# Nanobody variants against a Stenotrophomonas DUF4189 protein

A phenylalanine on a β-strand sits at the heart of this site on a DUF4189 domain-containing protein from Stenotrophomonas. Around it lie other nonpolar side chains, several charged ones and stretches of accessible backbone. The binder is a 120-residue nanobody (VHH).

Target sequence: MRTWGAIASSKNTQDAGVSTGKRAKELAEQQALSKCASGGARDCKVDLAYFNQCASWVVPSGRSGGGQSGVGGGSTPERALFVAQLMCRNDQPGKCVEFYANCTKPIFEEF

Starting binder: QVQLVESGGGMVQPGGSLRLSCAASGFTFSKALMSWVRRAPGKGPEWVSTISYIRGETSYADSVKGRFTISRDNAKNTLYLQMNSLKPEDTALYYCATEYLDNGRIGTHWGQGTQVTVSS

A model of the two together, with the target as the first chain:
């Protein structure tokens, strides 16, 4: 049985939430959204829901300036990171830094 | 509870060096993004450097590149900042800061800071 993960975040705050190991896409999404909103954010959205792959979430390193986080999926951690970096924009000098990474694991397999 | 305790600050002459330490507890240090932020007299916070727990990626503010080196020791739950070629402009209260996951939710915390003074 495949398992799902999700990443959710707020555009207006620094709030975010993640989930992994969920048996359904909707469960993964709802858990990530609930975690994101637990600090009071009211605009949390799912950035990625994924199975049978890896995810990466990168953030701008210069937090006092503007910027845009990046979330990416891919068959390997390196591919997910690459996609996430393409989506991340740091308005300050510096690079985006990987904050979270995860690869999904099947429940029914011994690994 | 999450705690970050900075140390290693002091007075040095221009061109000198200091090494700051930040002892961490109350969260999974090896899976946390760690940063140094400084506050000069009369100014707001200025980001200095960040180190990711994934692949050890680092990033620096332009004002400190080539002079400062961030590092971490996950076995000791300690973050470091090696500061070389110090300038009077580096005078500030230096804070250790973290972003970490707490059961799927992002948490943040700042330490109390350690004073660095660079003067003749």
């Amino acid at each position: 049985m495949r398992t799902w993960g999700a990443i959710a975040s707020s555009k207006n705050t620094q709030d975010a939430g993640v989930s992994t190991g969920k048996r359904a896409k909707e469960l993964a999404e709802q858990q990530a959204l609930s975690k994101c909103a637990s600090g009071g954010a009211r605009d949390c959205k799912v950035d990625l829901a994924y199975f049978n792959q890896c995810a990466s979430w990168v953030v701008p390193s210069g937090r006092s300036g503007g910027g845009q986080s990046g979330v990416g999926g891919g068959s390997t951690p390196e591919r997910a990171l690459f996609v996430a970096q393409l989506m991340c924009r740091n308005d300050q000098p510096g690079k985006c830094v990987e904050f979270y990474a995860n690869c999904t694991k099947p429940i029914f397999e011994e690994f | 509870q999450v705690q970050l305790v900075e140390s290693g600050g002091g007075m040095v002459q221009p061109g000198g060096s200091l090494r700051l330490s930040c002892a961490a507890s109350g969260f999974t240090f090896s899976k946390a993004l760690m940063s140094w932020v400084r506050r000069a007299p009369g100014k707001g916070p200025e980001w200095v450097s960040t180190i990711s727990y994934i692949r050890g990626e680092t990033s620096y503010a332009d004002s400190v590149k080539g002079r400062f080196t961030i590092s971490r020791d996950n076995a000791k739950n300690t973050l470091y900042l090696q500061m070389n070629s110090l300038k009077p402009e580096d005078t500030a209260l230096y804070y250790c800061a973290t972003e970490y996951l707490d059961n799927g939710r992002i948490g943040t915390h700042w330490g109390q800071g350690t004073q660095v003074t660079v003067s003749s």

All structures and binding changes here are computational predictions, not measurements. Residues are numbered sequentially along each chain, not by an antibody scheme.

That phenylalanine is the target's F99, and at the start it touches binder residues L33 in CDR1, Y53 in CDR2, and E99, L101 and I106 in CDR3. CDR2 runs along the target from K95 to A101, while CDR3 reaches target A16, V18 and K35. Each candidate makes one swap in the incumbent, the best design so far.

1. True or false: is R55A predicted to strengthen binding? Result: False; predicted binding gets weaker. R55 in CDR2 forms a salt bridge with target E98, and with alanine there the binder cannot be placed reliably. Alanine has neither the reach nor the charge to pair with glutamate, which probably explains the loss.

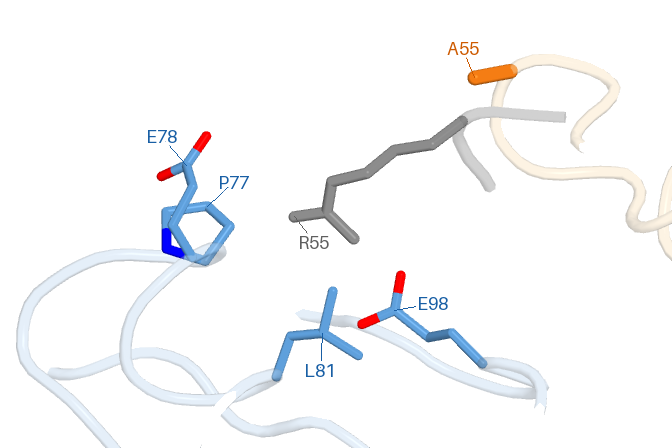
R55A, with the old side chain in gray, the new one in orange, and target P77, E78, L81 and E98 in blue. The close-ups each come from a single predicted structure, whose polar contacts are dashed; only those that persist from model to model count as bonds in the text.

2. Is the S52I candidate predicted to be the better binder? Result: No, it is predicted worse. S52 in CDR2 hydrogen-bonds to the backbone of target E98, while the isoleucine version yields no dependable pose. The swap removes the hydroxyl and adds a branched hydrocarbon, likely a poor fit so close to the target's main chain.

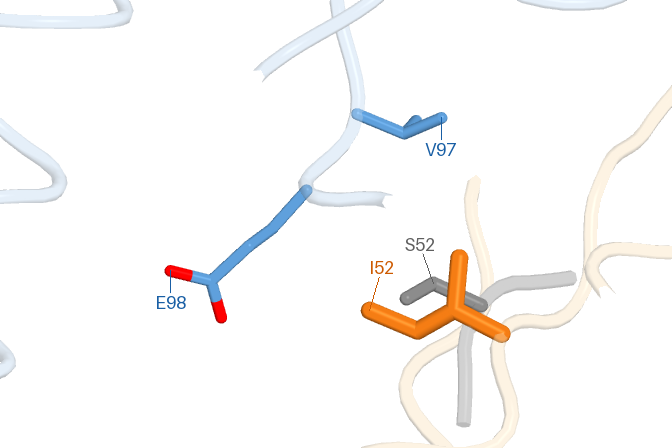
S52I beside target V97 and E98.

3. Does G104N gain or lose predicted affinity relative to the incumbent? Result: Neither; modelled affinity is conserved. Asparagine keeps this CDR3 glycine's backbone hydrogen bond with target V18 and adds packing against V18 and K35. Binder R105 also gains contact with target K35, but binder S59 loses its hydrogen bond to the backbone of target K95. The gains and the loss may cancel, and glycine stays.

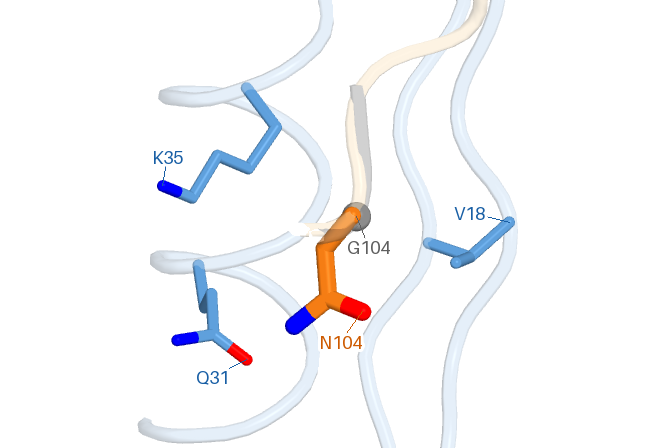
G104N with target V18, Q31 and K35.

4. Following L101T, how does the binder compare with the incumbent? Result: It is predicted to bind worse. L101 in CDR3 rests on a hydrophobic patch made of target V18, F99 and Y100. No trustworthy arrangement emerges with threonine, which is shorter and more polar and presumably matches that patch less well.

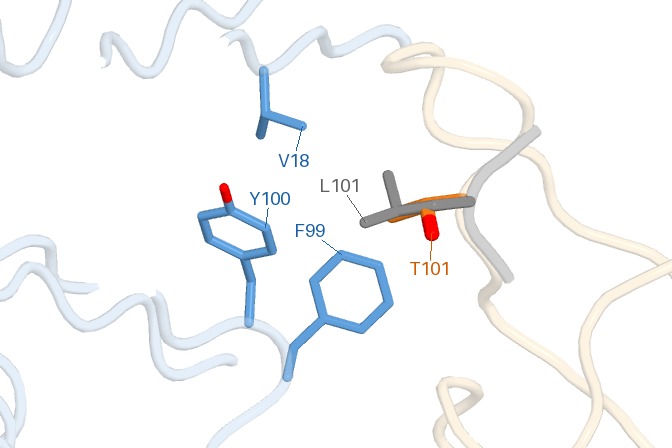
L101T next to target V18, F99 and Y100.

5. Is T58D expected to gain or lose affinity? Result: It loses predicted affinity. T58 in CDR2 uses its backbone to hydrogen-bond with target K95, and the aspartate candidate's placement is uncertain. Aspartate could make the same bond, so the contacts do not explain the result. Threonine's preference for extended backbone shapes may play a part.

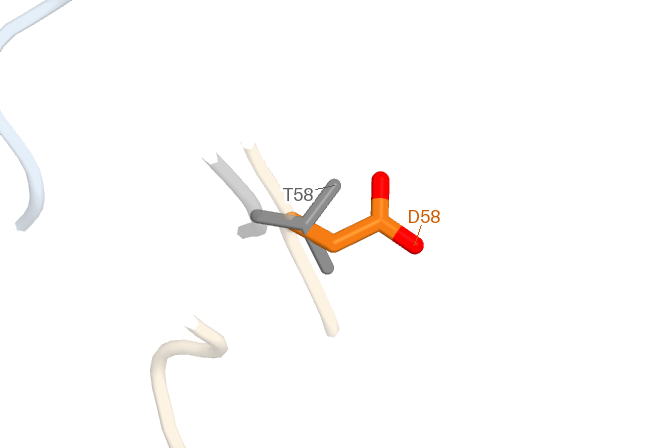
T58D, with no target residue close enough to be drawn.

6. Does T108R make the modelled binder stick better? Result: Yes, predicted binding improves greatly. T108 in CDR3 has no consistent contact with the target, whereas arginine packs against target Q14 and hydrogen-bonds to its backbone. It also comes near the like charge of target R63, but the longer reach apparently brings more than any repulsion costs. T108R is carried forward in the new incumbent.

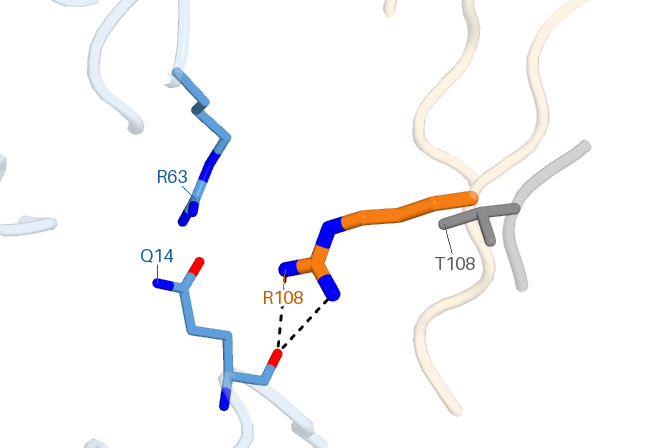
T108R with target Q14 and R63.

7. True or false: does R105Y tighten predicted binding? Result: False; computed binding weakens. In the incumbent, R105 of CDR3 lies against target K35 and hydrogen-bonds to S38. Tyrosine instead bonds to target D15 and packs against D15 and G39, while binder L101 loses its hold on target V18, F99 and Y100. The new contacts seem to come at the price of shifting the loop off the hydrophobic patch.

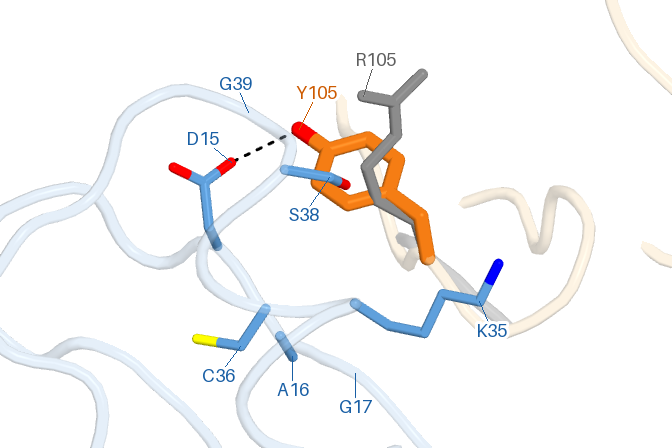
R105Y among target D15, K35, S38 and G39.

8. Is Y53K predicted to make a better binder? Result: No, the prediction is worse. Y53 in CDR2 hydrogen-bonds to the backbone of target F99, but lysine finds no lasting partner. Binder S52 also loses its bond to the backbone of target E98, and a new contact between binder P45 and target S64 apparently does not compensate. The rigid ring may help seat CDR2 in a way that flexible lysine cannot.

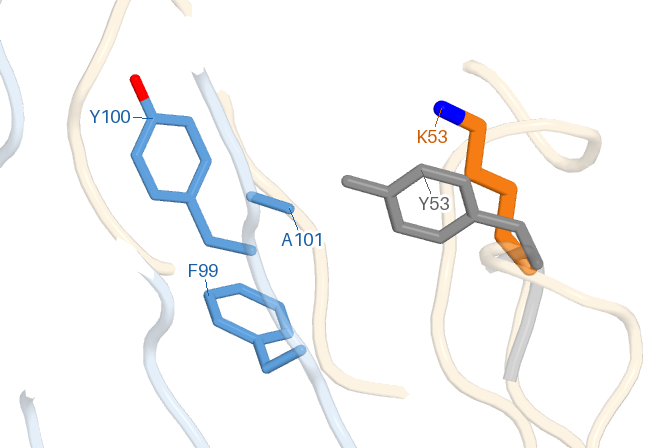
Y53K alongside target F99, Y100 and A101.

9. Compared with the incumbent, does L101Y gain or lose modelled affinity? Result: It loses a great deal of predicted affinity. Leucine's packing against target V18, F99 and Y100 gives way to a complex with no credible pose. Since both the smaller threonine and the larger tyrosine do worse, this spot probably calls for a nonpolar side chain of about leucine's size and shape.

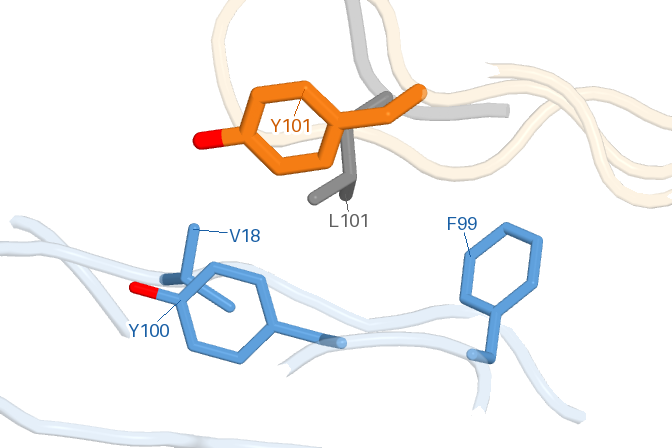
L101Y with target V18, F99 and Y100.

10. With N103D in place, how does binding compare? Result: It is predicted to be comparable. This CDR3 position keeps its backbone hydrogen bond to target K35, and aspartate adds a salt bridge to the same lysine. Charged groups must give up some water to pair, which may cancel the benefit. The incumbent keeps asparagine.

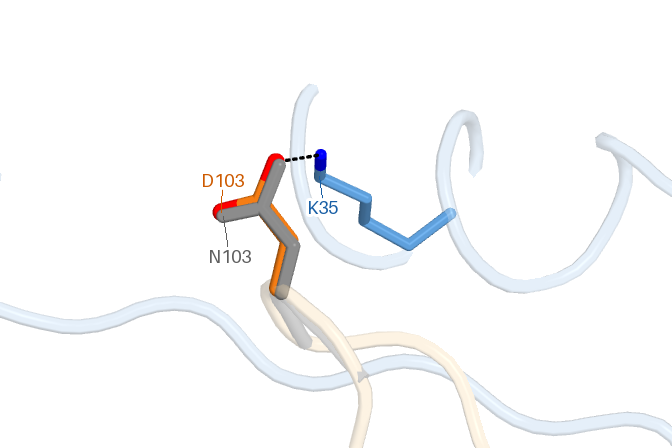
N103D beside target K35.

11. Does the I54F candidate gain or lose computed affinity? Result: Its computed affinity falls. I54 in CDR2 nestles against target E98, Y100 and A101; phenylalanine keeps E98 and A101 but drops Y100. Binder S52 also loses its bond to the backbone of target E98, and binder I106 parts from target W57. The larger ring appears to disturb the fit beyond its own position.

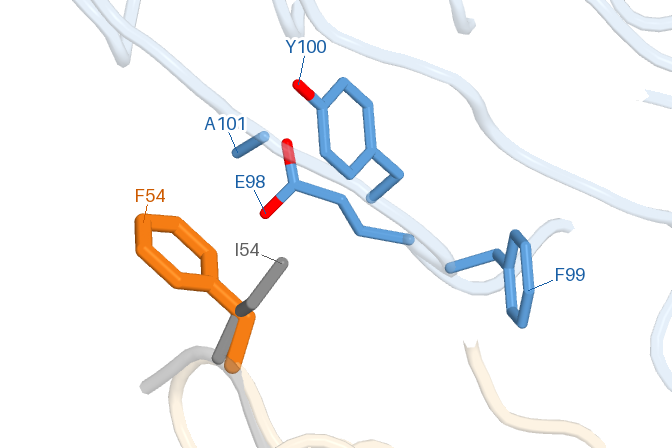
I54F against target E98, F99, Y100 and A101.

12. Would I106L be expected to help the binder stick? Result: Yes, it improves predicted binding. I106 in CDR3 touches target D15, A16, W57 and F99 and pairs backbone to backbone with A16. Leucine keeps that hydrogen bond and the packing against A16 and F99 only. The contacts alone do not explain the gain, though moving the branch point away from the backbone may ease the pairing. I106L joins T108R in the incumbent.

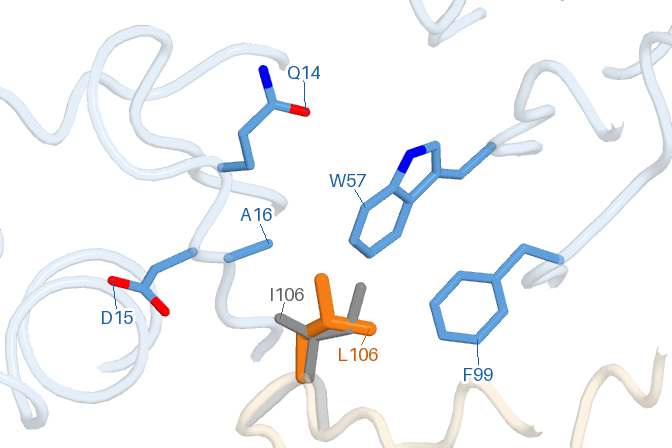
I106L amid target Q14, D15, A16, W57 and F99.

13. True or false: does N103D strengthen predicted binding in this updated incumbent? Result: False; predicted binding is essentially unchanged. Aspartate again keeps the backbone bond and adds a salt bridge to target K35, and this time binder R105 stops packing against that lysine. The extra charge pair brings no clear benefit in either setting, so N103 remains.

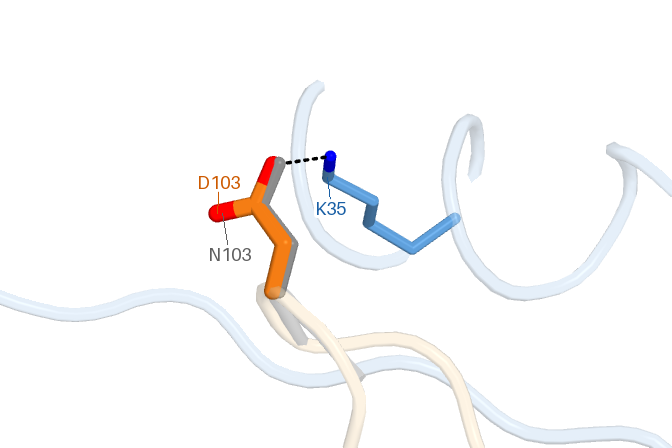
N103D in the updated incumbent, with target K35.

14. Is the G104V candidate predicted to bind better? Result: No, it is predicted far worse. Glycine's backbone hydrogen bond with target V18 disappears, and valine only grazes target A16 and K35. Binder N103 loses its bond to target K35, and binder R105 and E57 lose their packing against target S38 and V97, respectively. New hydrogen bonds from binder Y53 to the target's F99 backbone and from binder R108 to target Q14 do not rescue it. Asparagine is tolerated here, so the likely problem is valine's branching next to the backbone, which restricts the loop's shape.

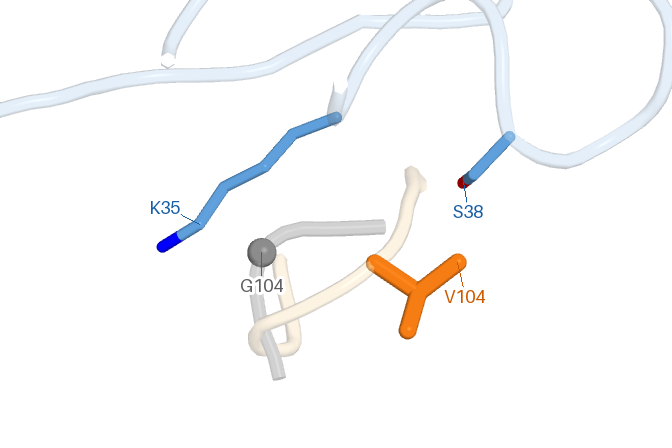
G104V with target K35 and S38, the old binder laid onto the new pose.

15. Does E99I raise or lower predicted affinity against the incumbent? Result: Neither; predicted affinity holds steady. Binder E99 in CDR3 leans on target F99, and in this incumbent it lacks its starting salt bridge to target R63. Isoleucine packs against the same ring, while binder L106 picks up target W57. That packing seems not to need a charge, and the swap is not kept.

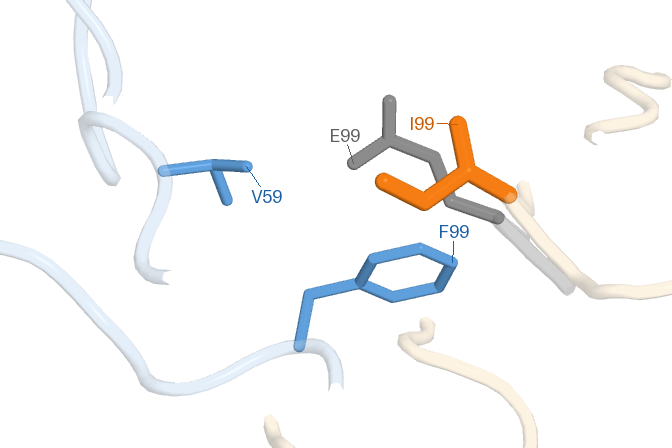
Binder E99I near target V59 and F99.

16. Following E99D, how does the binder measure up to the incumbent? Result: It binds comparably in the model. The shorter aspartate still touches target F99 and also forms a salt bridge with target R63. Glutamate, isoleucine and aspartate all fare alike, suggesting a tolerant position where the charge pair adds little. Glutamate stays.

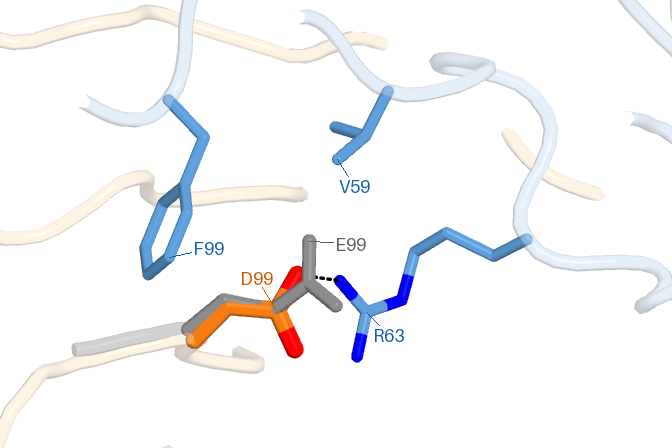
Binder E99D with target V59, R63 and F99.

17. Is affinity expected to rise or fall with E57D? Result: Neither; computed affinity is about the same. E57 in CDR2 packs against target V97 and hydrogen-bonds to the backbone of E98. Aspartate, one carbon shorter, merely brushes target K95, V97 and E98. The glutamate's contacts therefore seem to contribute little overall, and the incumbent stands.

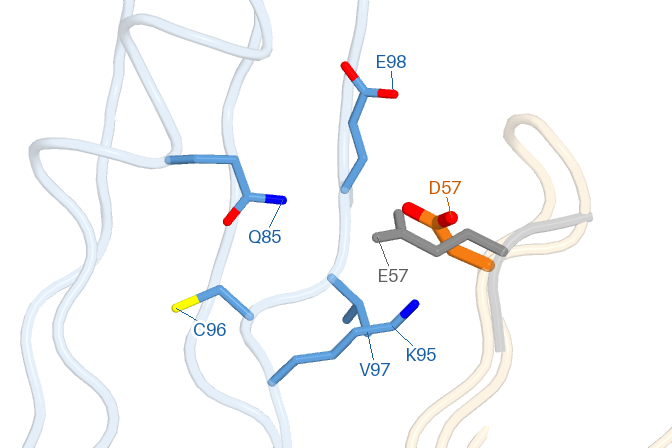
E57D near target Q85, K95, V97 and E98.

18. Does S59Y give the binder a better predicted grip? Result: No, modelled binding stays roughly where it was. S59 in CDR2 only skims target S61, G94, K95 and V97. Tyrosine settles against K95 and V97, and binder L106 gains contact with target W57. However, binder E57 loses its contacts with target V97 and E98, and binder K65 ends up near the like-charged target K95. The trade looks even, and serine is retained.

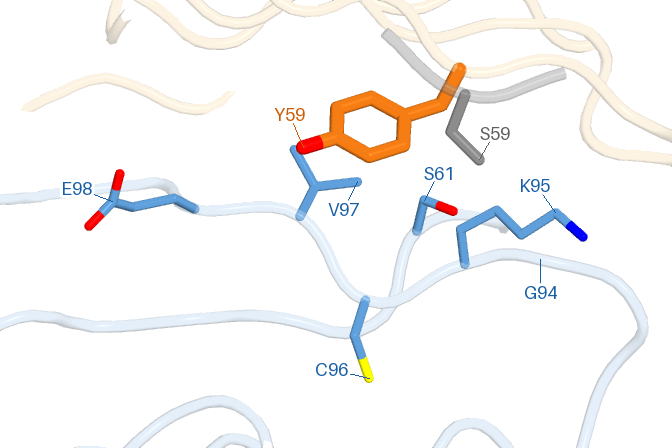
S59Y among target S61, G94, K95 and V97.

19. True or false: is R105H expected to strengthen binding? Result: False; predicted binding hardly changes. Histidine keeps arginine's hydrogen bond to target S38 and its packing against K35, gives up packing against S38, and adds a bond to target D15. Binder T58 gains a backbone bond to target K95, which binder S59 now packs against. Unlike tyrosine, histidine stays on the target helix and leaves binder L101 seated, which may be why it is tolerated. Arginine stays.

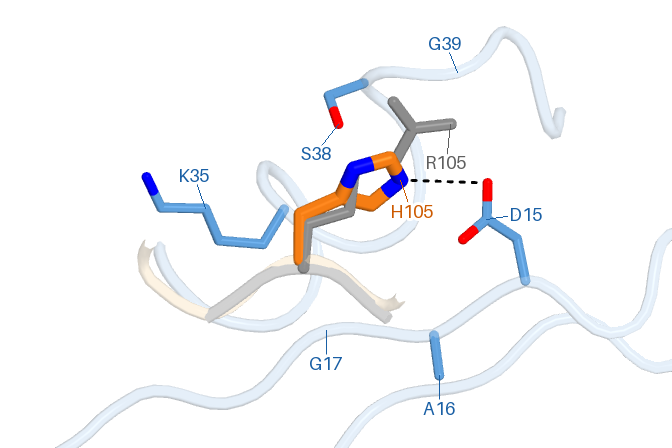
R105H with target D15, K35, S38 and G39.

The best design of the series carries T108R and I106L. It is predicted to bind far better than the start, with moderate confidence in its modelled interface.

Final binder: QVQLVESGGGMVQPGGSLRLSCAASGFTFSKALMSWVRRAPGKGPEWVSTISYIRGETSYADSVKGRFTISRDNAKNTLYLQMNSLKPEDTALYYCATEYLDNGRLGRHWGQGTQVTVSS

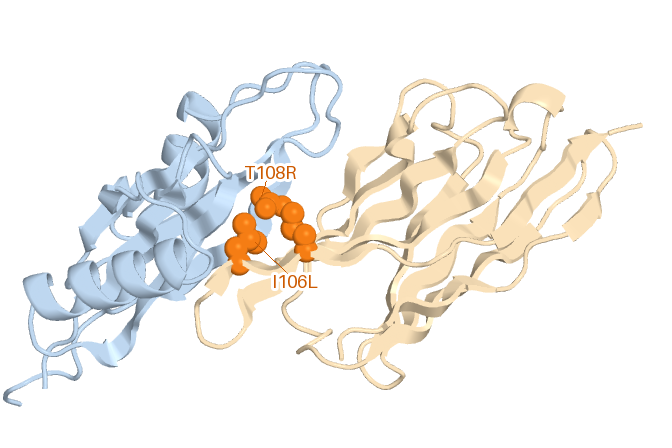
The whole final complex, with the target in pale blue, the binder in pale orange, and the swapped side chains L106 and R108 as orange spheres.

So what does this target want from a binder? The predictions favor well-fitted nonpolar cover for target F99 and its neighbours, with leucine at binder positions 101 and 106. They favor a CDR3 whose backbone can pair with target A16 and V18, with glycine or asparagine at binder position 104. Arginine at binder position 108, long enough to reach target Q14, gives the largest predicted gain, while arginine or histidine at 105 maintains contact with target K35 and S38.

In CDR2, the predictions favor a small hydroxyl at 52, tyrosine at 53, isoleucine at 54, threonine at 58, and arginine at 55, which pairs with target E78 and E98 in the final model. Binder L33 and framework W47 also sit in the interface, but no swap tests them. Binder positions 57, 59, 99 and 103 accept the swaps tried, and extra salt bridges from 99 or 103 bring no predicted gain.

The swaps to avoid, by these predictions, are larger or bulkier rings at binder positions 54, 101 and 105, side chains branched next to the backbone at 52, 101 and 104, lysine at 53, aspartate at 58, and trimming the arginine at 55 to alanine.